# Fitting an antibody to a HEPN domain

A valine sits on a helix of the target, a HEPN domain-containing protein from Eubacteriales, with side chains from both chains of an antibody Fv gathered around it. Nearby, a cluster of target lysines faces acidic light-chain residues. Every structure here is computed, and every binding verdict is a prediction from the modelled interface, not a measurement.

Target sequence: MIKNNYLDIAKNDLAYLESVLASGNTFYNQLAVQCQQVAEKYLKGYLEACFLDEDVSDLLRKHNMKKIASRMNSWKPELSLDTVGLAYLTDFYYDARYPGDDFYTVTKEDFEKCQSIMYDTISKLNELPIN

Starting design: VH: QITLKESGPTLVKPTQTLTLTCTVSGFSLTDFDINWIRQPPGKALEWLGVISHKDAAAYNAAFMSRLTITKDNSKNQVVLTMNNMDPVDTATYYCARPLEANVVDAFAYWGQGTLVTVSS VL: DIQMTQSPSSLSASVGDRVTITCKASQDIDDDLAWYQQKPGKAPKLLIYDASTRATGVPDRFSGSGYGTDFTFTISSLQPEDIATYFCQQYESYPFTFGQGTKLEIK

Computed backbone of the complex, before any changes:
Amino acid sequence: MIKNNYLDIAKNDLAYLESVLASGNTFYNQLAVQCQQVAEKYLKGYLEACFLDEDVSDLLRKHNMKKIASRMNSWKPELSLDTVGLAYLTDFYYDARYPGDDFYTVTKEDFEKCQSIMYDTISKLNELPIN
Amino acid sequence: QITLKESGPTLVKPTQTLTLTCTVSGFSLTDFDINWIRQPPGKALEWLGVISHKDAAAYNAAFMSRLTITKDNSKNQVVLTMNNMDPVDTATYYCARPLEANVVDAFAYWGQGTLVTVSS
Amino acid sequence: DIQMTQSPSSLSASVGDRVTITCKASQDIDDDLAWYQQKPGKAPKLLIYDASTRATGVPDRFSGSGYGTDFTFTISSLQPEDIATYFCQQYESYPFTFGQGTKLEIK
């Protein structure tokens, strides 16, 4: 049962992504988008759960993970989220899904970078206490 | 005391590779991103790219095919390499650091800059 | 890329005058905007960040305001040492982009 919050949805999305990868899927545009979605929902899940003293409402509406992570780092410097990596991953929100001047065909190497950024982000966020 | 200083050749011939070194002091490269910015004479500043405290790099797409930023944390050095230089690349080159650790914000600390002239 | 359009391109004012420079972003950058002062032969100096926050050691005659796309930089009472070129810069999205500058001169 997925609860109606970002963190539970993010964990479900990650489980789906891991299942698809275990089956040998190589649809890298869709896989990179899944990495982007998982990372964004993890960030927002921890904003909801661990940043109770802050007004996070504007960040919850954003898709720019560089901005989200930069603000989280300013509030909790020990997080040390990779804002450059998350900026790279943010681009896949549109660039791998929609036609246009910025459309991008994702390579295996690009996907592996997206995956690495996603897991690094999850690992850092998981060090925060959830009460 | 926080300092950044650019060093490298001041004259480069067309088609050659430029290598510039930013040497930092007073802070750790494991805590701060380093950005490269250039300014052609009499023109606006152009952001070239960044290398993060986690060694991830992002580049301005206009330069991405010929630009590499690397670093050595133990030597306090960040290196800009730009291939296939052209006279339009004549500019003062700066390295810069953001205000706060692990935060993407404005550039509070700049090197003095180094003028690189590209000419036969 | 986010285009930063600065106006005016040059400005001449007297000591004691109030000086206003504007910067317009081609898309919403929230408050991720900085103002820099650059004197000839020198690196830029950060004056204002987050649209309105003065950097440490910057005199209170310098101020900034705005949110979204329209930003204003003000010198409340111009001093002789304020002769410089002033730039805005957005840091919302890569690539970071700068205004073309406003050259400020004393009459």

Numbering runs sequentially along each chain. The valine is target V84, touched by heavy-chain V50, S52 and A56 and light-chain Y94. The lysines are target K62, K66 and K67. Each step builds on the best design so far and is compared with it.

## Around target V84

In step 1, heavy-chain S52Y+E100L+N102Y is predicted to reduce affinity greatly. Beforehand, S52 in CDR-H2 rests against target V84. In CDR-H3, N102 makes a backbone hydrogen bond to target N73, while E100 has no consistent partner. The variant cannot be placed reliably, so contacts cannot identify the cause.

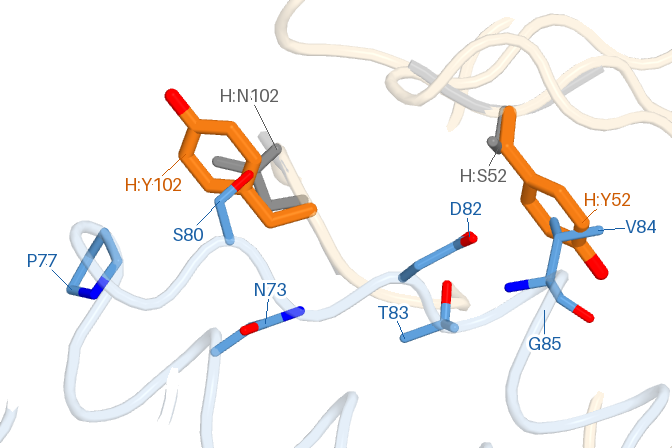
Heavy-chain N102Y and S52Y laid onto the earlier pose near target N73, D82 and V84, with old side chains gray, new ones orange and target residues blue. These views use one predicted model apiece and draw its polar contacts as dashes; the text goes by what most predictions agree on, which may be fewer bonds.

In step 2, heavy-chain S52D + light-chain D31L loses much of the predicted binding strength. No dependable pose emerges. Plausibly, a charge beside hydrophobic target V84 is unwelcome, and leucine cannot replace the salt bridge from D31 in CDR-L1 to target K67.

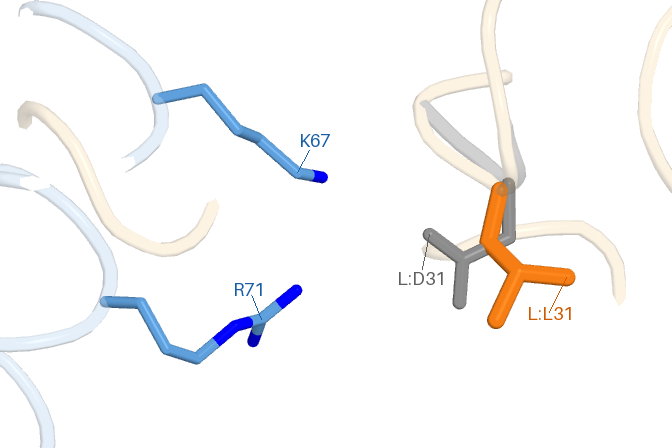
Light-chain D31L laid onto the earlier pose beside target K67 and R71.

In step 3, I read heavy-chain V104L + light-chain Y91L+Y94D as a large predicted loss. V104 only grazes target S70, but in CDR-L3 the Y91 backbone bonds to target K66, and Y94 lies against target K66, V84 and A87. Trading that ring for a short acid may remove useful packing, though the variant's placement is uncertain. The starting design stays.

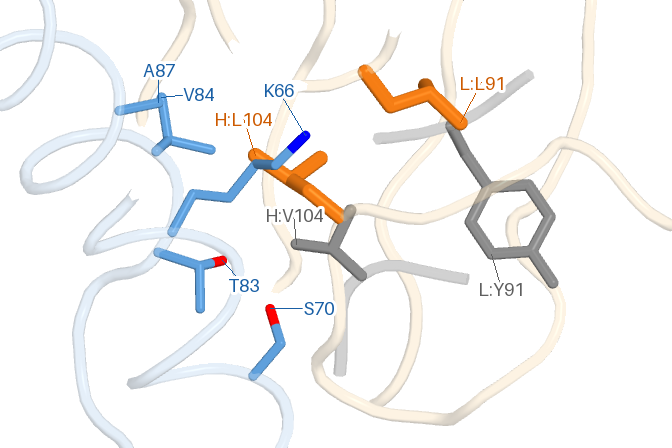
Heavy-chain V104L and light-chain Y91L with target K66, S70 and V84.

## CDR-H3 and the light-chain loops

In step 4, predicted binding under heavy-chain N102F + light-chain S93E is improved. Phenylalanine keeps the backbone bond to target N73 and extends the packing to target P77 and S80. E93, like the serine, only brushes target N64 and K66. Heavy-chain H53 also gains a bond to the target L81 backbone, and heavy-chain V104 settles against target S70. Either added packing or extra negative charge near the lysines could help. Both substitutions carry forward.

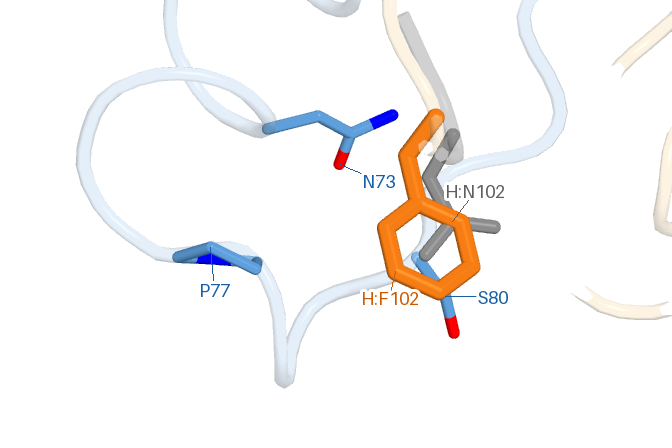
Heavy-chain N102F with target N73, P77 and S80.

In step 5, light-chain E92G+E93Y is a strongly affinity-reducing change in the model. By now E92 bonds to target N64 and K66 through its backbone, while its side chain bonds to N64 and pairs with target K67. Glycine keeps only the backbone bond to N64, and the new heavy-chain H53 and V104 contacts vanish. Y93 leans on N64, apparently too little compensation.

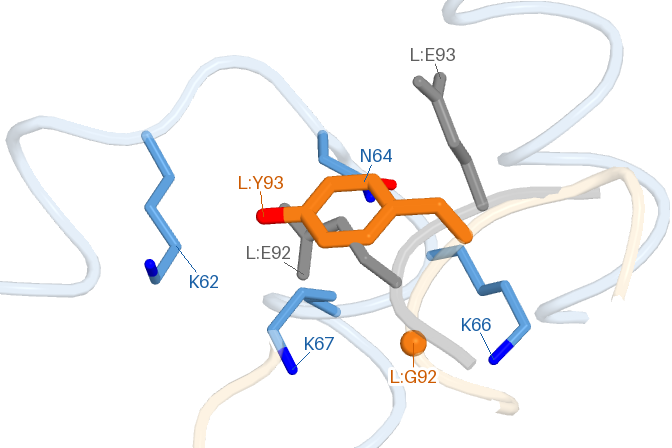
Light-chain E92G+E93Y with target K62, N64, K66 and K67.

In step 6, the modelled interaction of heavy-chain V103M + light-chain D31W weakens sharply. Methionine reaches beyond target S74 to S70 and R71, while tryptophan trades the salt bridge with target K67 for packing against target D58. Meanwhile, CDR-H2 loses contacts with target L81, D82 and V84. The bulkier residues may gain local contact at the expense of the overall fit.

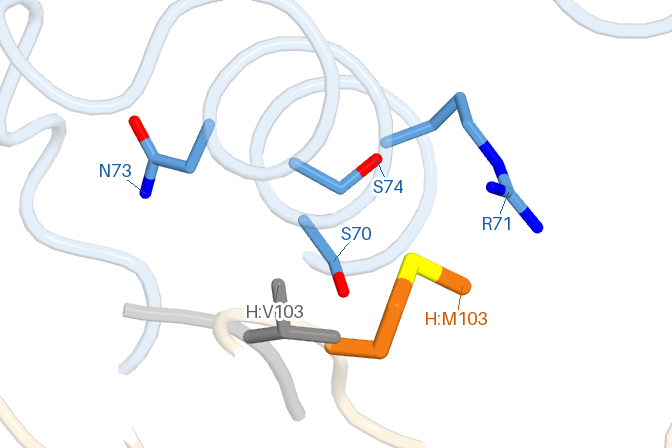
Heavy-chain V103M with target S70, R71, N73 and S74.

## CDR-H2 and the valine's helix

In step 7, I see heavy-chain A58L as a predicted gain. Alanine scarcely reaches target V84, whereas leucine lies against target Y88. The longer nonpolar side chain probably covers more of this hydrophobic patch, outweighing the loss of the heavy-chain H53 bond to target L81. L58 carries forward.

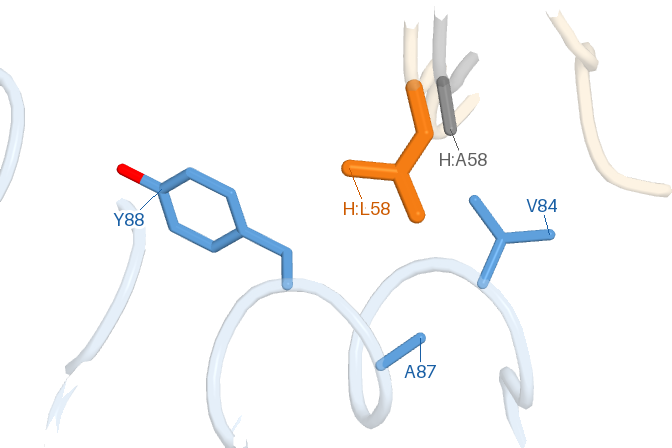
Heavy-chain A58L with target V84, A87 and Y88.

In step 8, computed binding under heavy-chain S52P is severely impaired. Serine now hydrogen-bonds to target D82 as well as touching V84. Proline lacks the hydroxyl and constrains the backbone. Either could matter, but there is no reliable pose to check.

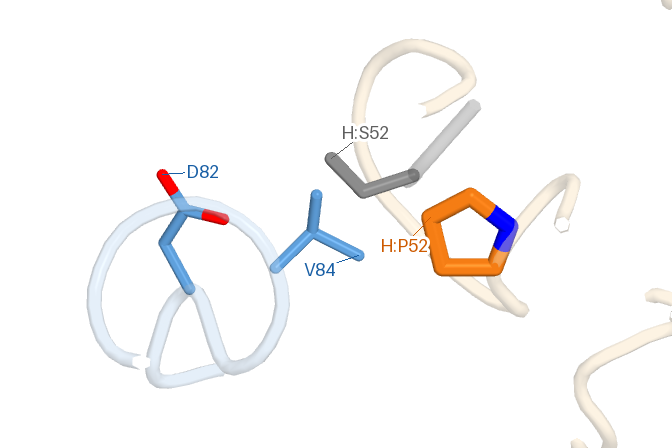
Heavy-chain S52P with target D82 and V84.

In step 9, heavy-chain S52M + light-chain D32Y is expected to lower affinity greatly. It removes both the hydroxyl that bonds to target D82 and an acid that pairs with target K67. The complex is again uncertain, and the two effects cannot be separated.

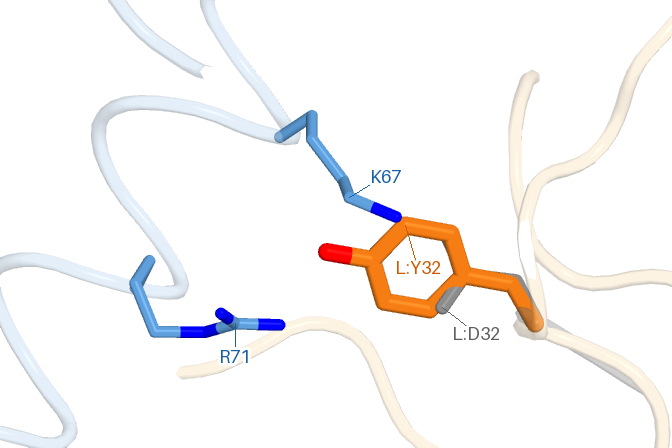
Light-chain D32Y laid onto the earlier pose beside target K67 and R71.

## Along target S80 to T83

In step 10, heavy-chain D33N+A57I+F102N gains predicted strength over the best design so far. Positions 33 and 57 remain at the fringe of target V84. The restored N102 gives up the ring's packing, keeps the backbone bond to target N73, and now touches target T83, bonding to both its side chain and backbone. Heavy-chain H53 engages target S80 and D82, while heavy-chain V104 releases target K66 and S70.

Asparagine lacks those T83 bonds in the starting design, so its value seems to depend on its surroundings. All three substitutions carry forward, with none individually credited.

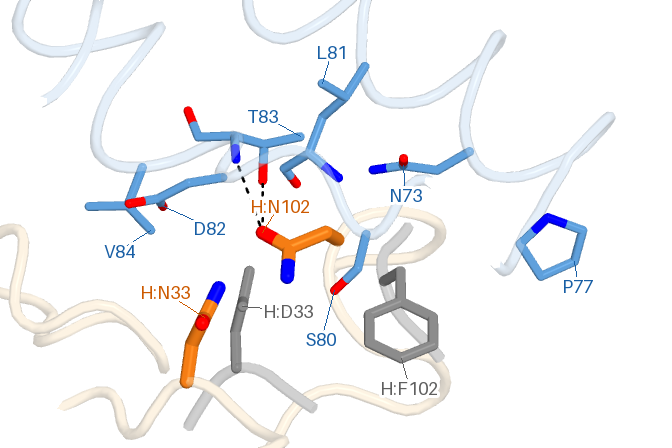
Heavy-chain F102N and D33N with target N73, P77, S80, T83 and V84.

In step 11, I count heavy-chain N102R as a predicted loss. Arginine keeps the backbone bond to target N73 but leaves target T83 to bond and pack with S80. In this setting, the short amide's bonds to T83 appear more valuable.

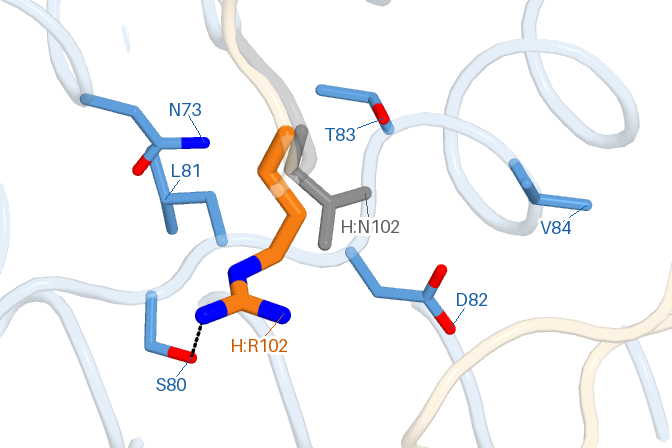
Heavy-chain N102R with target N73, S80 and T83.

In step 12, predicted binding under heavy-chain H53Y is preserved. Both rings rest on target D82 and bond to target S80, tyrosine doing so at the S80 backbone. Tyrosine adds a bond to target K124, and heavy-chain K54 no longer sits near that like charge, but light-chain D31 loses its bridge to target K67. These changes may cancel, and H53 stays.

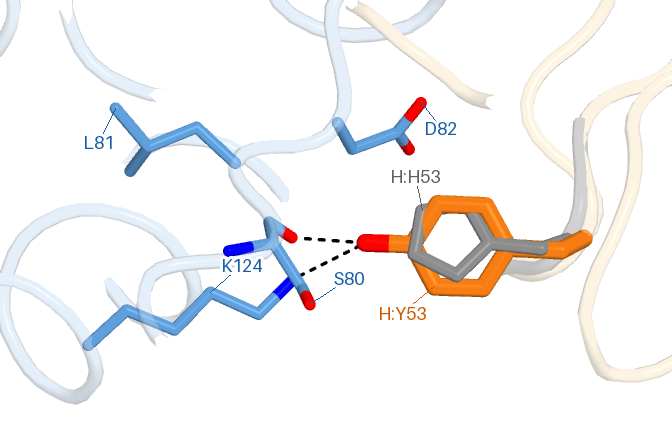
Heavy-chain H53Y with target S80, D82 and K124.

## The hydrophobic patch and the lysine cluster

In step 13, heavy-chain S52R+L58V + light-chain F96L sharply reduces modelled affinity. The antibody adopts a different pose. Position 52 leaves target D82 and V84 for salt bridges with target D91 and D95. Position 58 leaves target V84 and Y88 and merely grazes Y98, while light-chain position 96 loses target K66. The new salt bridges apparently cannot repay the lost fit.

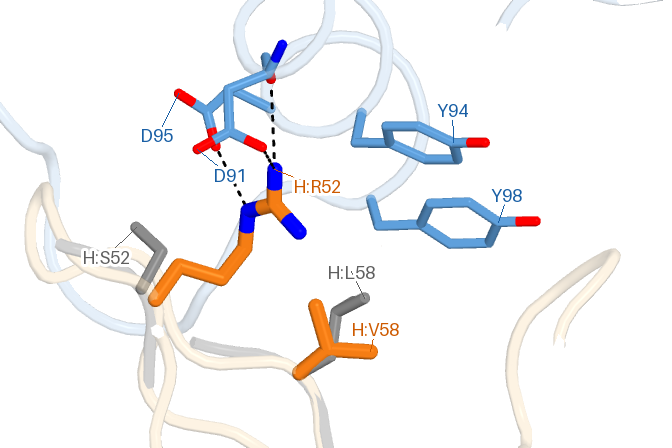
Heavy-chain S52R and L58V, with the old binder laid onto the new pose, near target D91, Y94, D95 and Y98.

In step 14, heavy-chain N33Y in CDR-H1 loses predicted strength. Where asparagine hardly makes contact, tyrosine bonds to target T83 and lies against V84. However, heavy-chain N102 loses its bond to the T83 backbone as it gains contact with target N73, and heavy-chain K54 loses its packing on target D82 and salt bridge with target D120. The ring may displace better interactions than it adds.

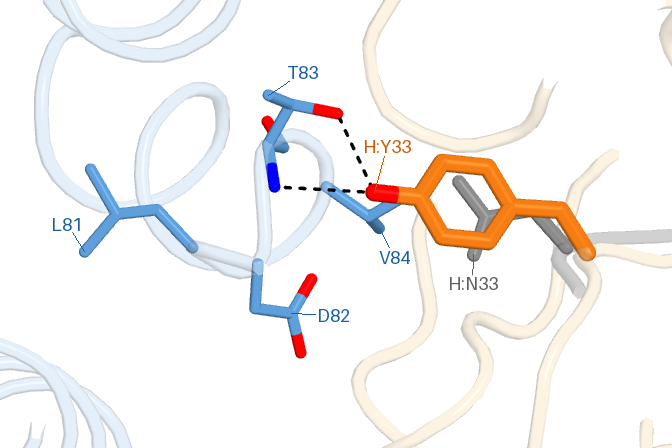
Heavy-chain N33Y with target L81, D82, T83 and V84.

In step 15, I take light-chain E92D as a non-event for predicted binding. Aspartate keeps the salt bridge with target K67 and packs against it, although the backbone bond to target N64 and the light-chain D31 bridge disappear. Charge seems to matter more than length here. E92 stays.

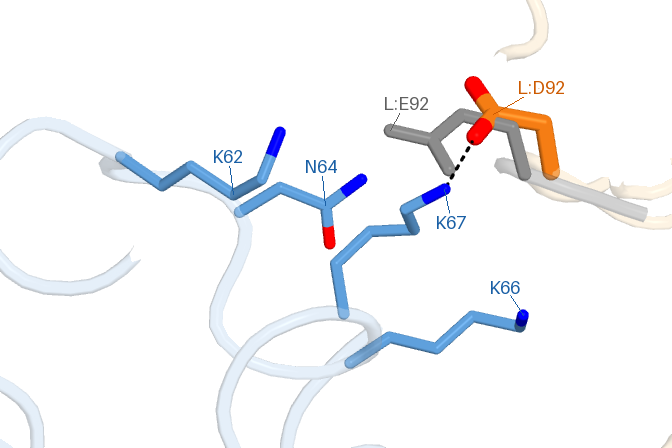
Light-chain E92D with target K62, N64, K66 and K67.

## The whole interface

The overall best is the design from step 10, predicted to bind far better than the start. It differs by heavy-chain D33N+A57I+A58L and light-chain S93E.

Final design: VH: QITLKESGPTLVKPTQTLTLTCTVSGFSLTDFNINWIRQPPGKALEWLGVISHKDAILYNAAFMSRLTITKDNSKNQVVLTMNNMDPVDTATYYCARPLEANVVDAFAYWGQGTLVTVSS VL: DIQMTQSPSSLSASVGDRVTITCKASQDIDDDLAWYQQKPGKAPKLLIYDASTRATGVPDRFSGSGYGTDFTFTISSLQPEDIATYFCQQYEEYPFTFGQGTKLEIK

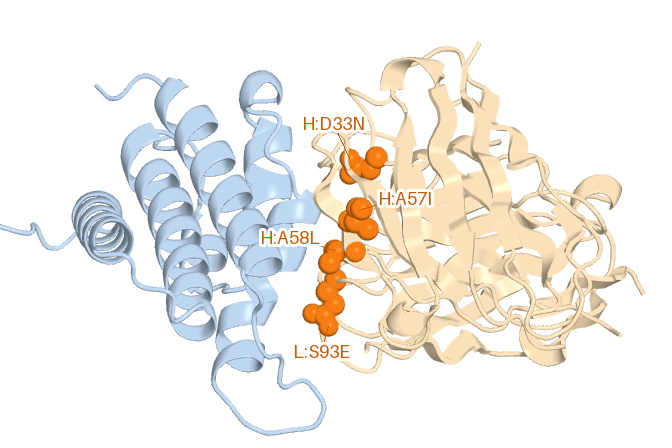
The final complex, with the target pale blue, the binder pale orange and side chains that differ from the start as orange spheres.

The predictions favor close packing around target V84, supplied by heavy-chain V50, S52, A56 and L58. Leucine at 58, reaching target Y88, is the only gain shown by a lone substitution. Heavy-chain position 52 appears to want a small hydrogen-bonding serine: every variant replacing it fares far worse, though only proline is tested alone. Near target T83, the final setting favors compact asparagines at heavy-chain 33 and 102 over tyrosine and arginine respectively, while heavy-chain 53 accepts histidine or tyrosine.

At the lysines, the predictions favor acids. Light-chain D30, D31, D32 and either acid at 92 face target K67, although the D31 bridge can lapse without an evident net cost. Heavy-chain D105 pairs with target K66, against which aromatic light-chain Y94 and F96 rest. The predictions argue against stripping away these acids and rings, and against adding bulk whose new contacts come at the price of existing ones.